# Side-chain swaps in a nanobody against an MpsC domain protein

The target is the Na+-translocating membrane potential-generating system MpsC domain-containing protein from Bacillota.

Target sequence: MQSVMEKKICDEFIKFQKNLVGRGPECTRVMICRDMVIIRSSGVLTKEEKHVCGTPKGRSLVKQLRLELRDTYINQIESLIKSITFCKVNSSHGDISIRTGEHIEVFILDQDLEKRLQTGGMSQR

Starting nanobody, numbered sequentially rather than by an antibody scheme: QLQLVESGGGLVQAGGSMRLSCAASRNINDYPVGWHRQAPGKQRELVAKILDELTQYADSVKGRFTISRDNTKNTVYLQMNSLKVEDTAVYYCAARGILESPEYWGQGTQVTVSS

Predicted structure:
């Protein structure tokens, strides 16, 4: 059950990213750990962004662009997490490494989802 | 647009069983679908949700109600067993796409549990 949910989140996240920037990440991993959903992606920079990152100033500009972009879509990703996990998202925290082209996002949920899924996906407590 | 039609409601004695159906006008396999209910004078409450094989139930119905879907018929079911008078309500089917989108509701079906 947990692996089924992790895969569903992964597939929908990749689909969303393709619609947003015209391509998906090279690799995306999803892990549910206690009350958190953790999404790690690699290869998230476009060719244009990689070219600009040839200088320290360019990397700073790309970092700022990605932070601004996240602000435009993060509520939609929170809705995606809510729809799949059946949990409210209390907060989300994310950052991108311009040096490595890696992205991490952590969603804090209103319940221990890992424990809930160990009881067969039924309402817990 | 997506239309949802509930059926299967009616009068049943306490301890009895009933199955509700929610028929969709088009494919909803990728939609989370929920059953909600509203008793007279009370707020509408979630009863059960399903997405693929992932399910969740309200504590008040856990172990008595089962949500399921038939992907070939675009239909979601709520099997209600061991019914109690307090289960009396109008039952609504609701669906919303995974991304933030409009929530679609059926018009409801009455379930009445007599003692």

All structures and outcomes here come from computational prediction, and none has been checked by experiment.

## CDR2 and the target's N-terminus

The first mutant is p.Leu54Met, in the binder's CDR2, where leucine rests against the target's Met1, Val4 and Met5. It underperforms in silico against the parent sequence, meaning the best design so far, which is replaced only when a mutant beats it. No reliable binding pose emerges, so it is only an inference that flexible methionine fits this hydrophobic patch less snugly.

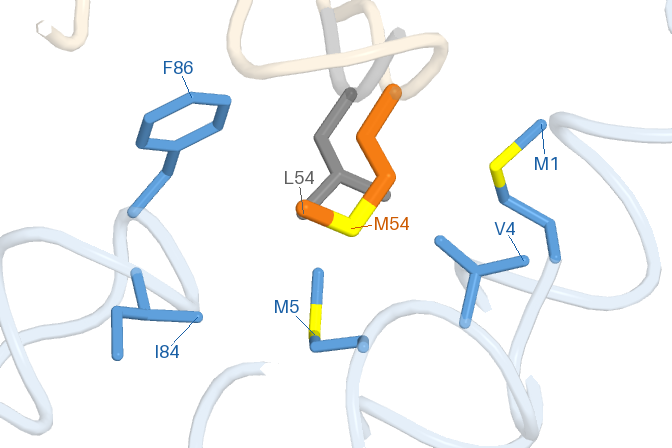
p.Leu54Met, with the old side chain in gray, the new one in orange, and target Met1, Val4, Met5, Ile84 and Phe86 in blue. Here and below, any dashes link polar atoms that lie close in one sampled model; some don't hold up in repeat predictions, and the text doesn't count them.

Next door, p.Thr55Ser removes a methyl group from a residue that only grazes target Phe86 and Gly121. The mutant scores below the parent sequence and cannot be placed with confidence. Such marginal contacts do not explain the loss.

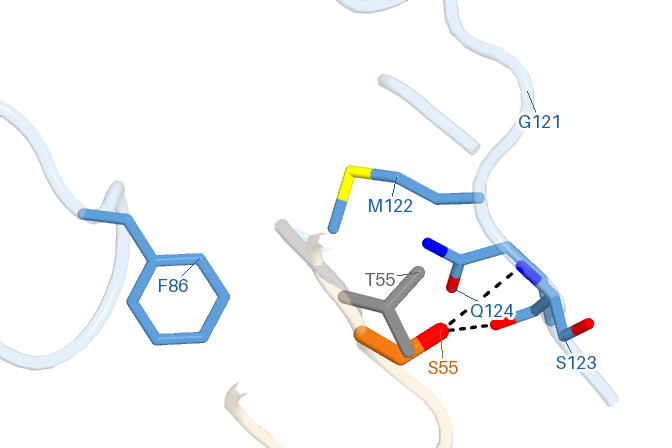
p.Thr55Ser near target Phe86 and the stretch from Gly121 to Gln124.

With p.Leu54Val, a shorter, beta-branched side chain replaces the leucine lying on target Met1, Val4 and Met5. It comes out behind in the prediction, with no dependable pose. Valine is still hydrophobic, which suggests that reach and shape matter here too.

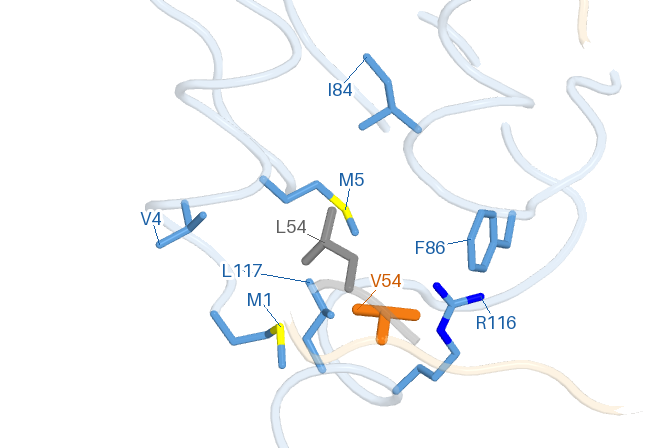
p.Leu54Val with target residues including Met1, Val4, Met5 and Phe86.

## CDR3 and CDR2 along the target's helices

In CDR3, p.Ile98Val trims a residue that touches target Glu12, Leu80 and Ser83 and hydrogen-bonds to Ser83 through its backbone. This mutant underperforms in silico. Its placement is uncertain, but valine may be too short to span those helical residues.

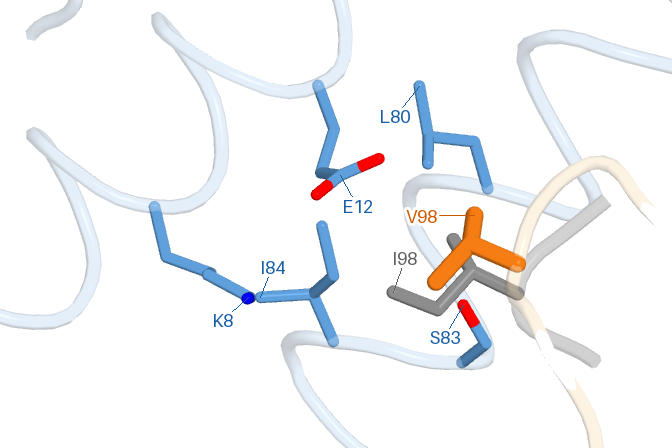
p.Ile98Val among target Lys8, Glu12, Leu80, Ser83 and Ile84.

The pair p.Gln56Asp + p.Glu100His alters both loops. Binder Gln56 leans on target Phe86, while binder Glu100 contacts target Ser79 and forms a backbone hydrogen bond to it. The pair scores below the parent sequence and yields no trustworthy pose. A short, charged aspartate could be a poor neighbour for an aromatic ring, though either swap might be responsible.

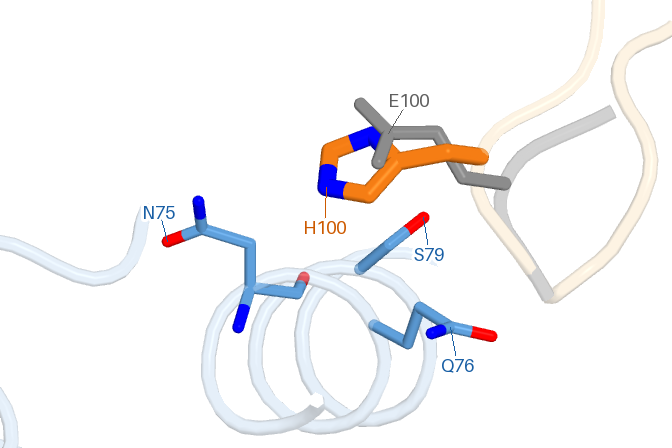
p.Glu100His beside target Asn75, Gln76 and Ser79.

In p.Leu51Phe + p.Tyr57Lys, the original leucine sits against target Lys8 and Ile84, and the tyrosine just brushes target Met122. The prediction puts this mutant behind, without settling on a pose. Phenylalanine might crowd the site, or lysine might support the loop less well than tyrosine, but the effects cannot be separated.

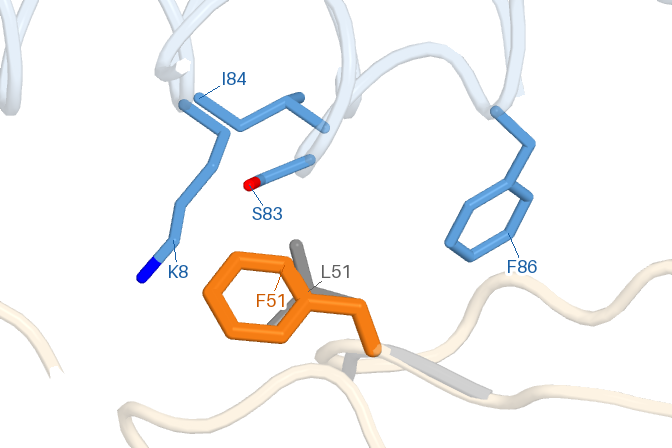
p.Leu51Phe overlaid on the parent sequence's pose, with target Lys8, Ser83, Ile84 and Phe86.

Taken alone, p.Glu100His replaces the glutamate that touches and hydrogen-bonds to target Ser79. It scores below the parent sequence, with no convincing pose, so this swap is unfavorable even without Asp56 in the binder. Since the hydrogen bond uses the binder's backbone, the cost may lie in side-chain shape or lost charge.

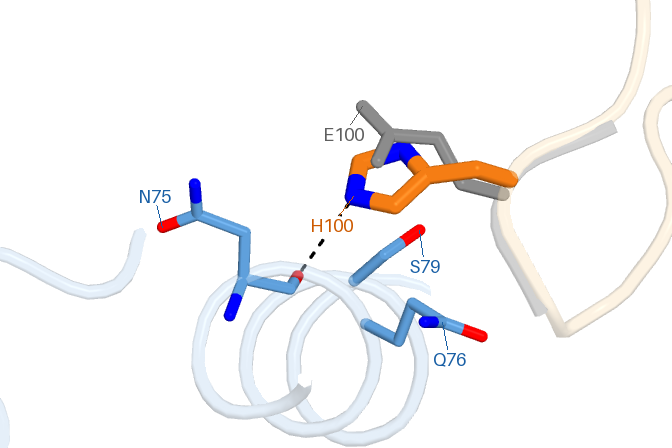
p.Glu100His as a single swap, with target Asn75, Gln76 and Ser79.

The mutant p.Gln56Met + p.Leu99Phe changes the glutamine on target Phe86 and the leucine on target Phe16 and Leu80. It outperforms the parent sequence in silico, and both swaps are carried forward. Binder Met56 stays on Phe86, while binder Phe99 keeps the leucine's partners and also reaches target Gln76. Both plausibly bury more nonpolar surface against aromatic rings, but neither can be credited alone.

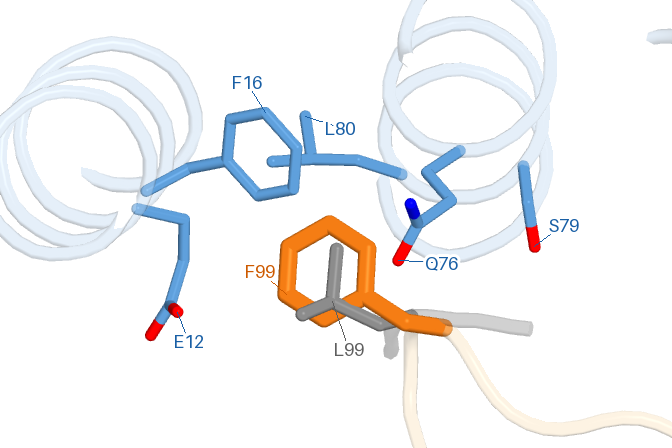
p.Leu99Phe with target Glu12, Phe16, Gln76, Ser79 and Leu80.

The swap p.Ile98Leu moves a branch point without changing size. In the current parent sequence, the isoleucine contacts target Glu12, Leu80 and Ser83, with backbone hydrogen bonds to Ser79 and Ser83. Leucine comes out ahead in the prediction and is kept. It gives up packing against Ser83, retains the other interactions and adds a backbone-to-backbone hydrogen bond with target Leu80. Elsewhere, binder Met56 now meets target Arg116. Branching farther from the backbone may let the loop settle more comfortably against the helix.

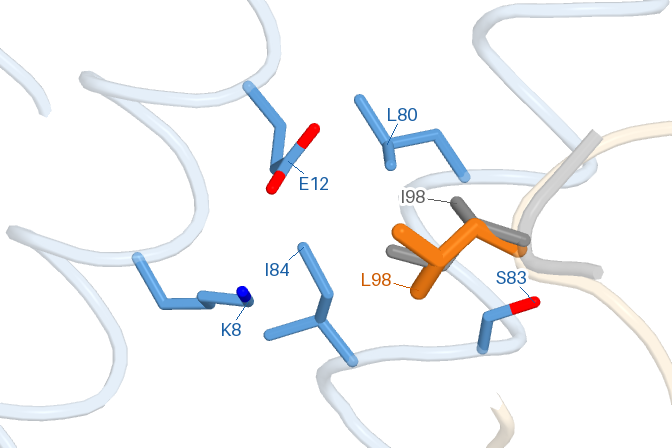
p.Ile98Leu among target Lys8, Glu12, Leu80, Ser83 and Ile84.

In p.Met56Asn + p.Phe99Met, the outgoing methionine touches target Phe86 and Arg116, and the outgoing phenylalanine touches target Phe16, Gln76 and Leu80. The mutant scores far below the parent sequence, and its position on the target is unresolved. One site turns polar and the other loses its ring, so poorer hydrophobic packing at either or both is a reasonable guess.

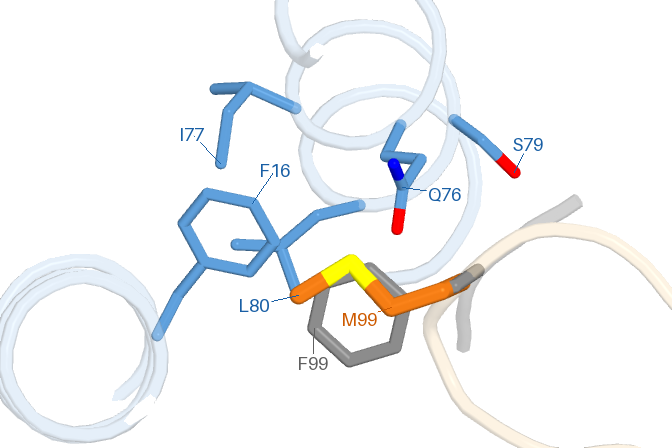
p.Phe99Met with target Phe16, Gln76, Ile77, Ser79 and Leu80.

## The target patch around Met5 and Phe86

The double swap p.Lys49Asp + p.Leu54Lys replaces a lysine lying against target Phe86 and a leucine now contacting target Met1, Val4, Met5 and Phe86. It underperforms by a wide margin in silico, leaving no reliable pose. Aspartate lacks lysine's long aliphatic stem, and the new lysine brings charge to a greasy patch. Either could hurt.

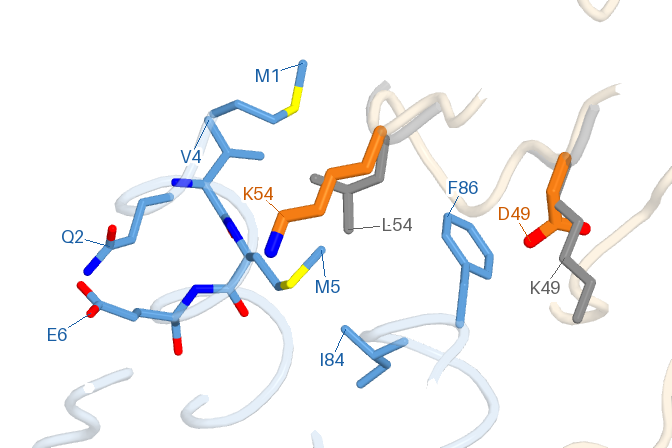
p.Lys49Asp + p.Leu54Lys overlaid on the parent sequence's pose, with target residues including Met1, Val4, Met5 and Phe86.

The single swap p.Leu54Asp puts a carboxylate where leucine meets that same patch. It falls far behind in the prediction, and the complex cannot be modelled confidently. Aspartate probably sacrifices hydrophobic contact, and its charge is costly to shield from water among nonpolar neighbours.

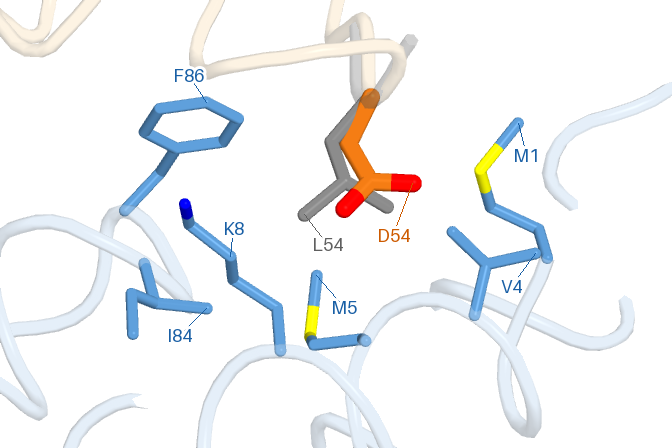
p.Leu54Asp overlaid on the parent sequence's pose, with target residues including Met1, Val4, Met5 and Lys8.

## CDR1 beside target Ser83

In CDR1, p.Pro32Val replaces a proline that scarcely reaches target Ser83. The mutant scores far above the parent sequence and takes its place. Valine now packs against Ser83, and binder Glu100 gains a backbone hydrogen bond to target Gln76. There are apparent costs as well: binder Asp30 comes near the like-charged target Glu12, binder Met56 leaves target Arg116, and binder Arg96 loses a hydrogen bond to target Ser79. Valine may fill a gap, and removing proline's backbone constraint may also help the loops adjust.

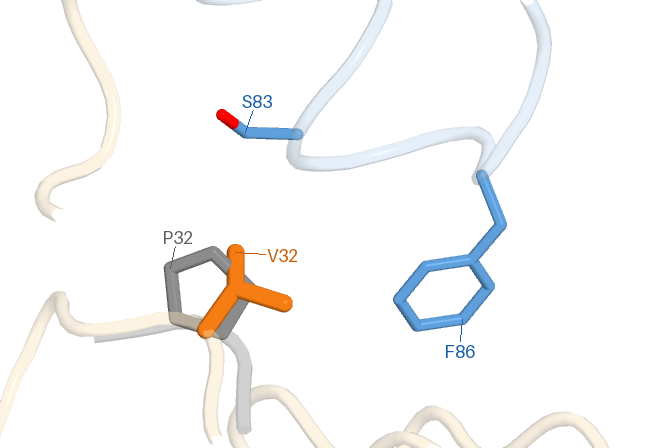
p.Pro32Val beside target Ser83 and Phe86.

## The target's N-terminal helix

The mutant p.Leu54Met + p.Glu103Asn changes the leucine on target Met1, Val4, Met5 and Phe86, plus a CDR3 glutamate with no persistent target contact. It comes out behind in the prediction. Methionine touches target Met5, Ile84 and Phe86 but lets go of Met1 and Val4, and binder Glu53 also loses Val4. The asparagine finds no lasting partner. Reduced coverage of the N-terminus would fit the earlier result for methionine alone, although the second swap may contribute.

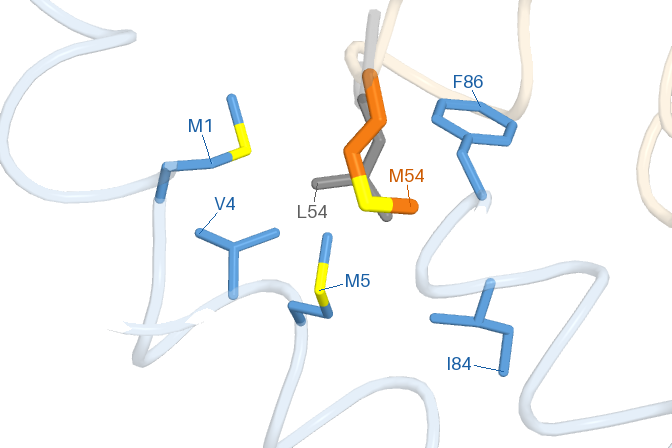
p.Leu54Met with target Met1, Val4, Met5, Ile84 and Phe86.

With p.Leu54Tyr, an aromatic ring takes leucine's place against target Met1, Val4, Met5 and Phe86. This one underperforms heavily in silico. Tyrosine keeps Met1, Met5 and Phe86 and hydrogen-bonds to the backbone of Met5, but the pose shifts, and both it and binder Glu53 lose Val4. The ring is probably too bulky, and the added hydrogen bond does not appear to compensate.

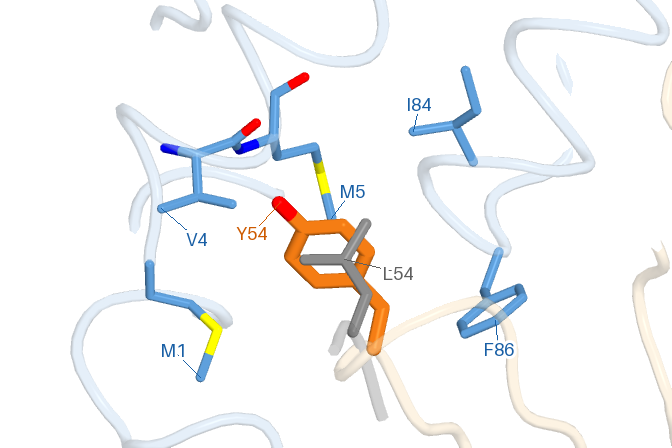
p.Leu54Tyr with target Met1, Val4, Met5, Ile84 and Phe86.

## CDR3 and CDR1 near target Ser83 and Lys8

The swap p.Gly97Val adds a side chain where glycine only skims target Ser83. It scores far below the parent sequence. Valine hardly touches Ser83 either, and while binder Leu98 gains packing there, binder Glu100 loses both its packing and its backbone hydrogen bond with target Gln76. Glycine may permit a loop conformation that valine resists.

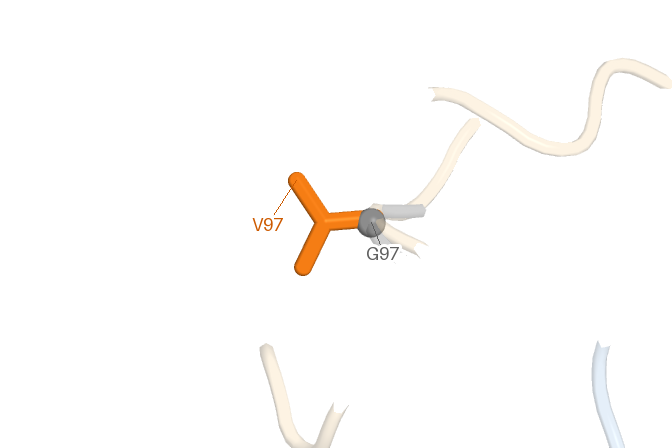
p.Gly97Val, with no target residue near enough to be drawn.

In p.Asp30Ile + p.Leu98Ile, the original aspartate forms a salt bridge with target Lys8 while sitting near the like-charged Glu12. The leucine contacts target Glu12 and Leu80, with backbone hydrogen bonds to Leu80 and Ser83. The prediction places this mutant far behind. Binder Ile30 makes no steady contact, whereas Ile98 keeps leucine's interactions and adds packing on target Ser83 and a backbone hydrogen bond to Ser79. Binder Arg96 also hydrogen-bonds to Ser79. The lost salt bridge, the return to the less favored isoleucine, or both may outweigh these additions.

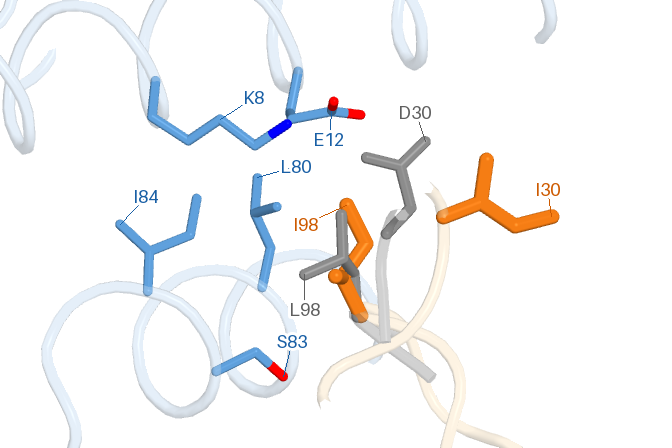
p.Asp30Ile + p.Leu98Ile with target Lys8, Glu12, Leu80, Ser83 and Ile84.

## The interface as a whole

The best design carries p.Pro32Val + p.Gln56Met + p.Ile98Leu + p.Leu99Phe. It far outperforms the starting nanobody in silico, and its interface is predicted with moderate confidence.

Final sequence: QLQLVESGGGLVQAGGSMRLSCAASRNINDYVVGWHRQAPGKQRELVAKILDELTMYADSVKGRFTISRDNTKNTVYLQMNSLKVEDTAVYYCAARGLFESPEYWGQGTQVTVSS

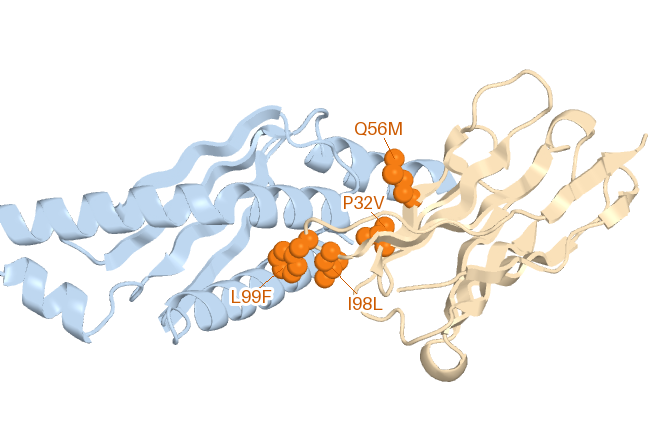
The final complex, with the target in pale blue, the binder in pale orange and side chains that differ from the start as orange spheres.

The predictions favor well-fitted hydrophobic side chains at two patches. On target Met1, Val4, Met5 and Phe86, binder position 54 prefers leucine to every alternative tried, with binder Lys49, Leu51 and Met56 also gathered around Phe86. Around target Leu80 and Phe16, the favored binder residues are Leu98 and Phe99, although Phe99 and Met56 are supported only as a pair. Beside target Ser83, valine is strongly preferred to proline at binder position 32.

Polar contacts complete the modelled interface. Binder Asp30 and Asp52 form salt bridges with target Lys8, though neither is tested alone, and binder Glu100 lies against target Asn75 and Gln76.

On the binder, the predictions argue against charge, a ring or a shorter side chain at 54, valine at 98, serine at 55 and histidine at 100. They also favor keeping Gly97, which makes little contact itself but may hold its neighbours in position against the target.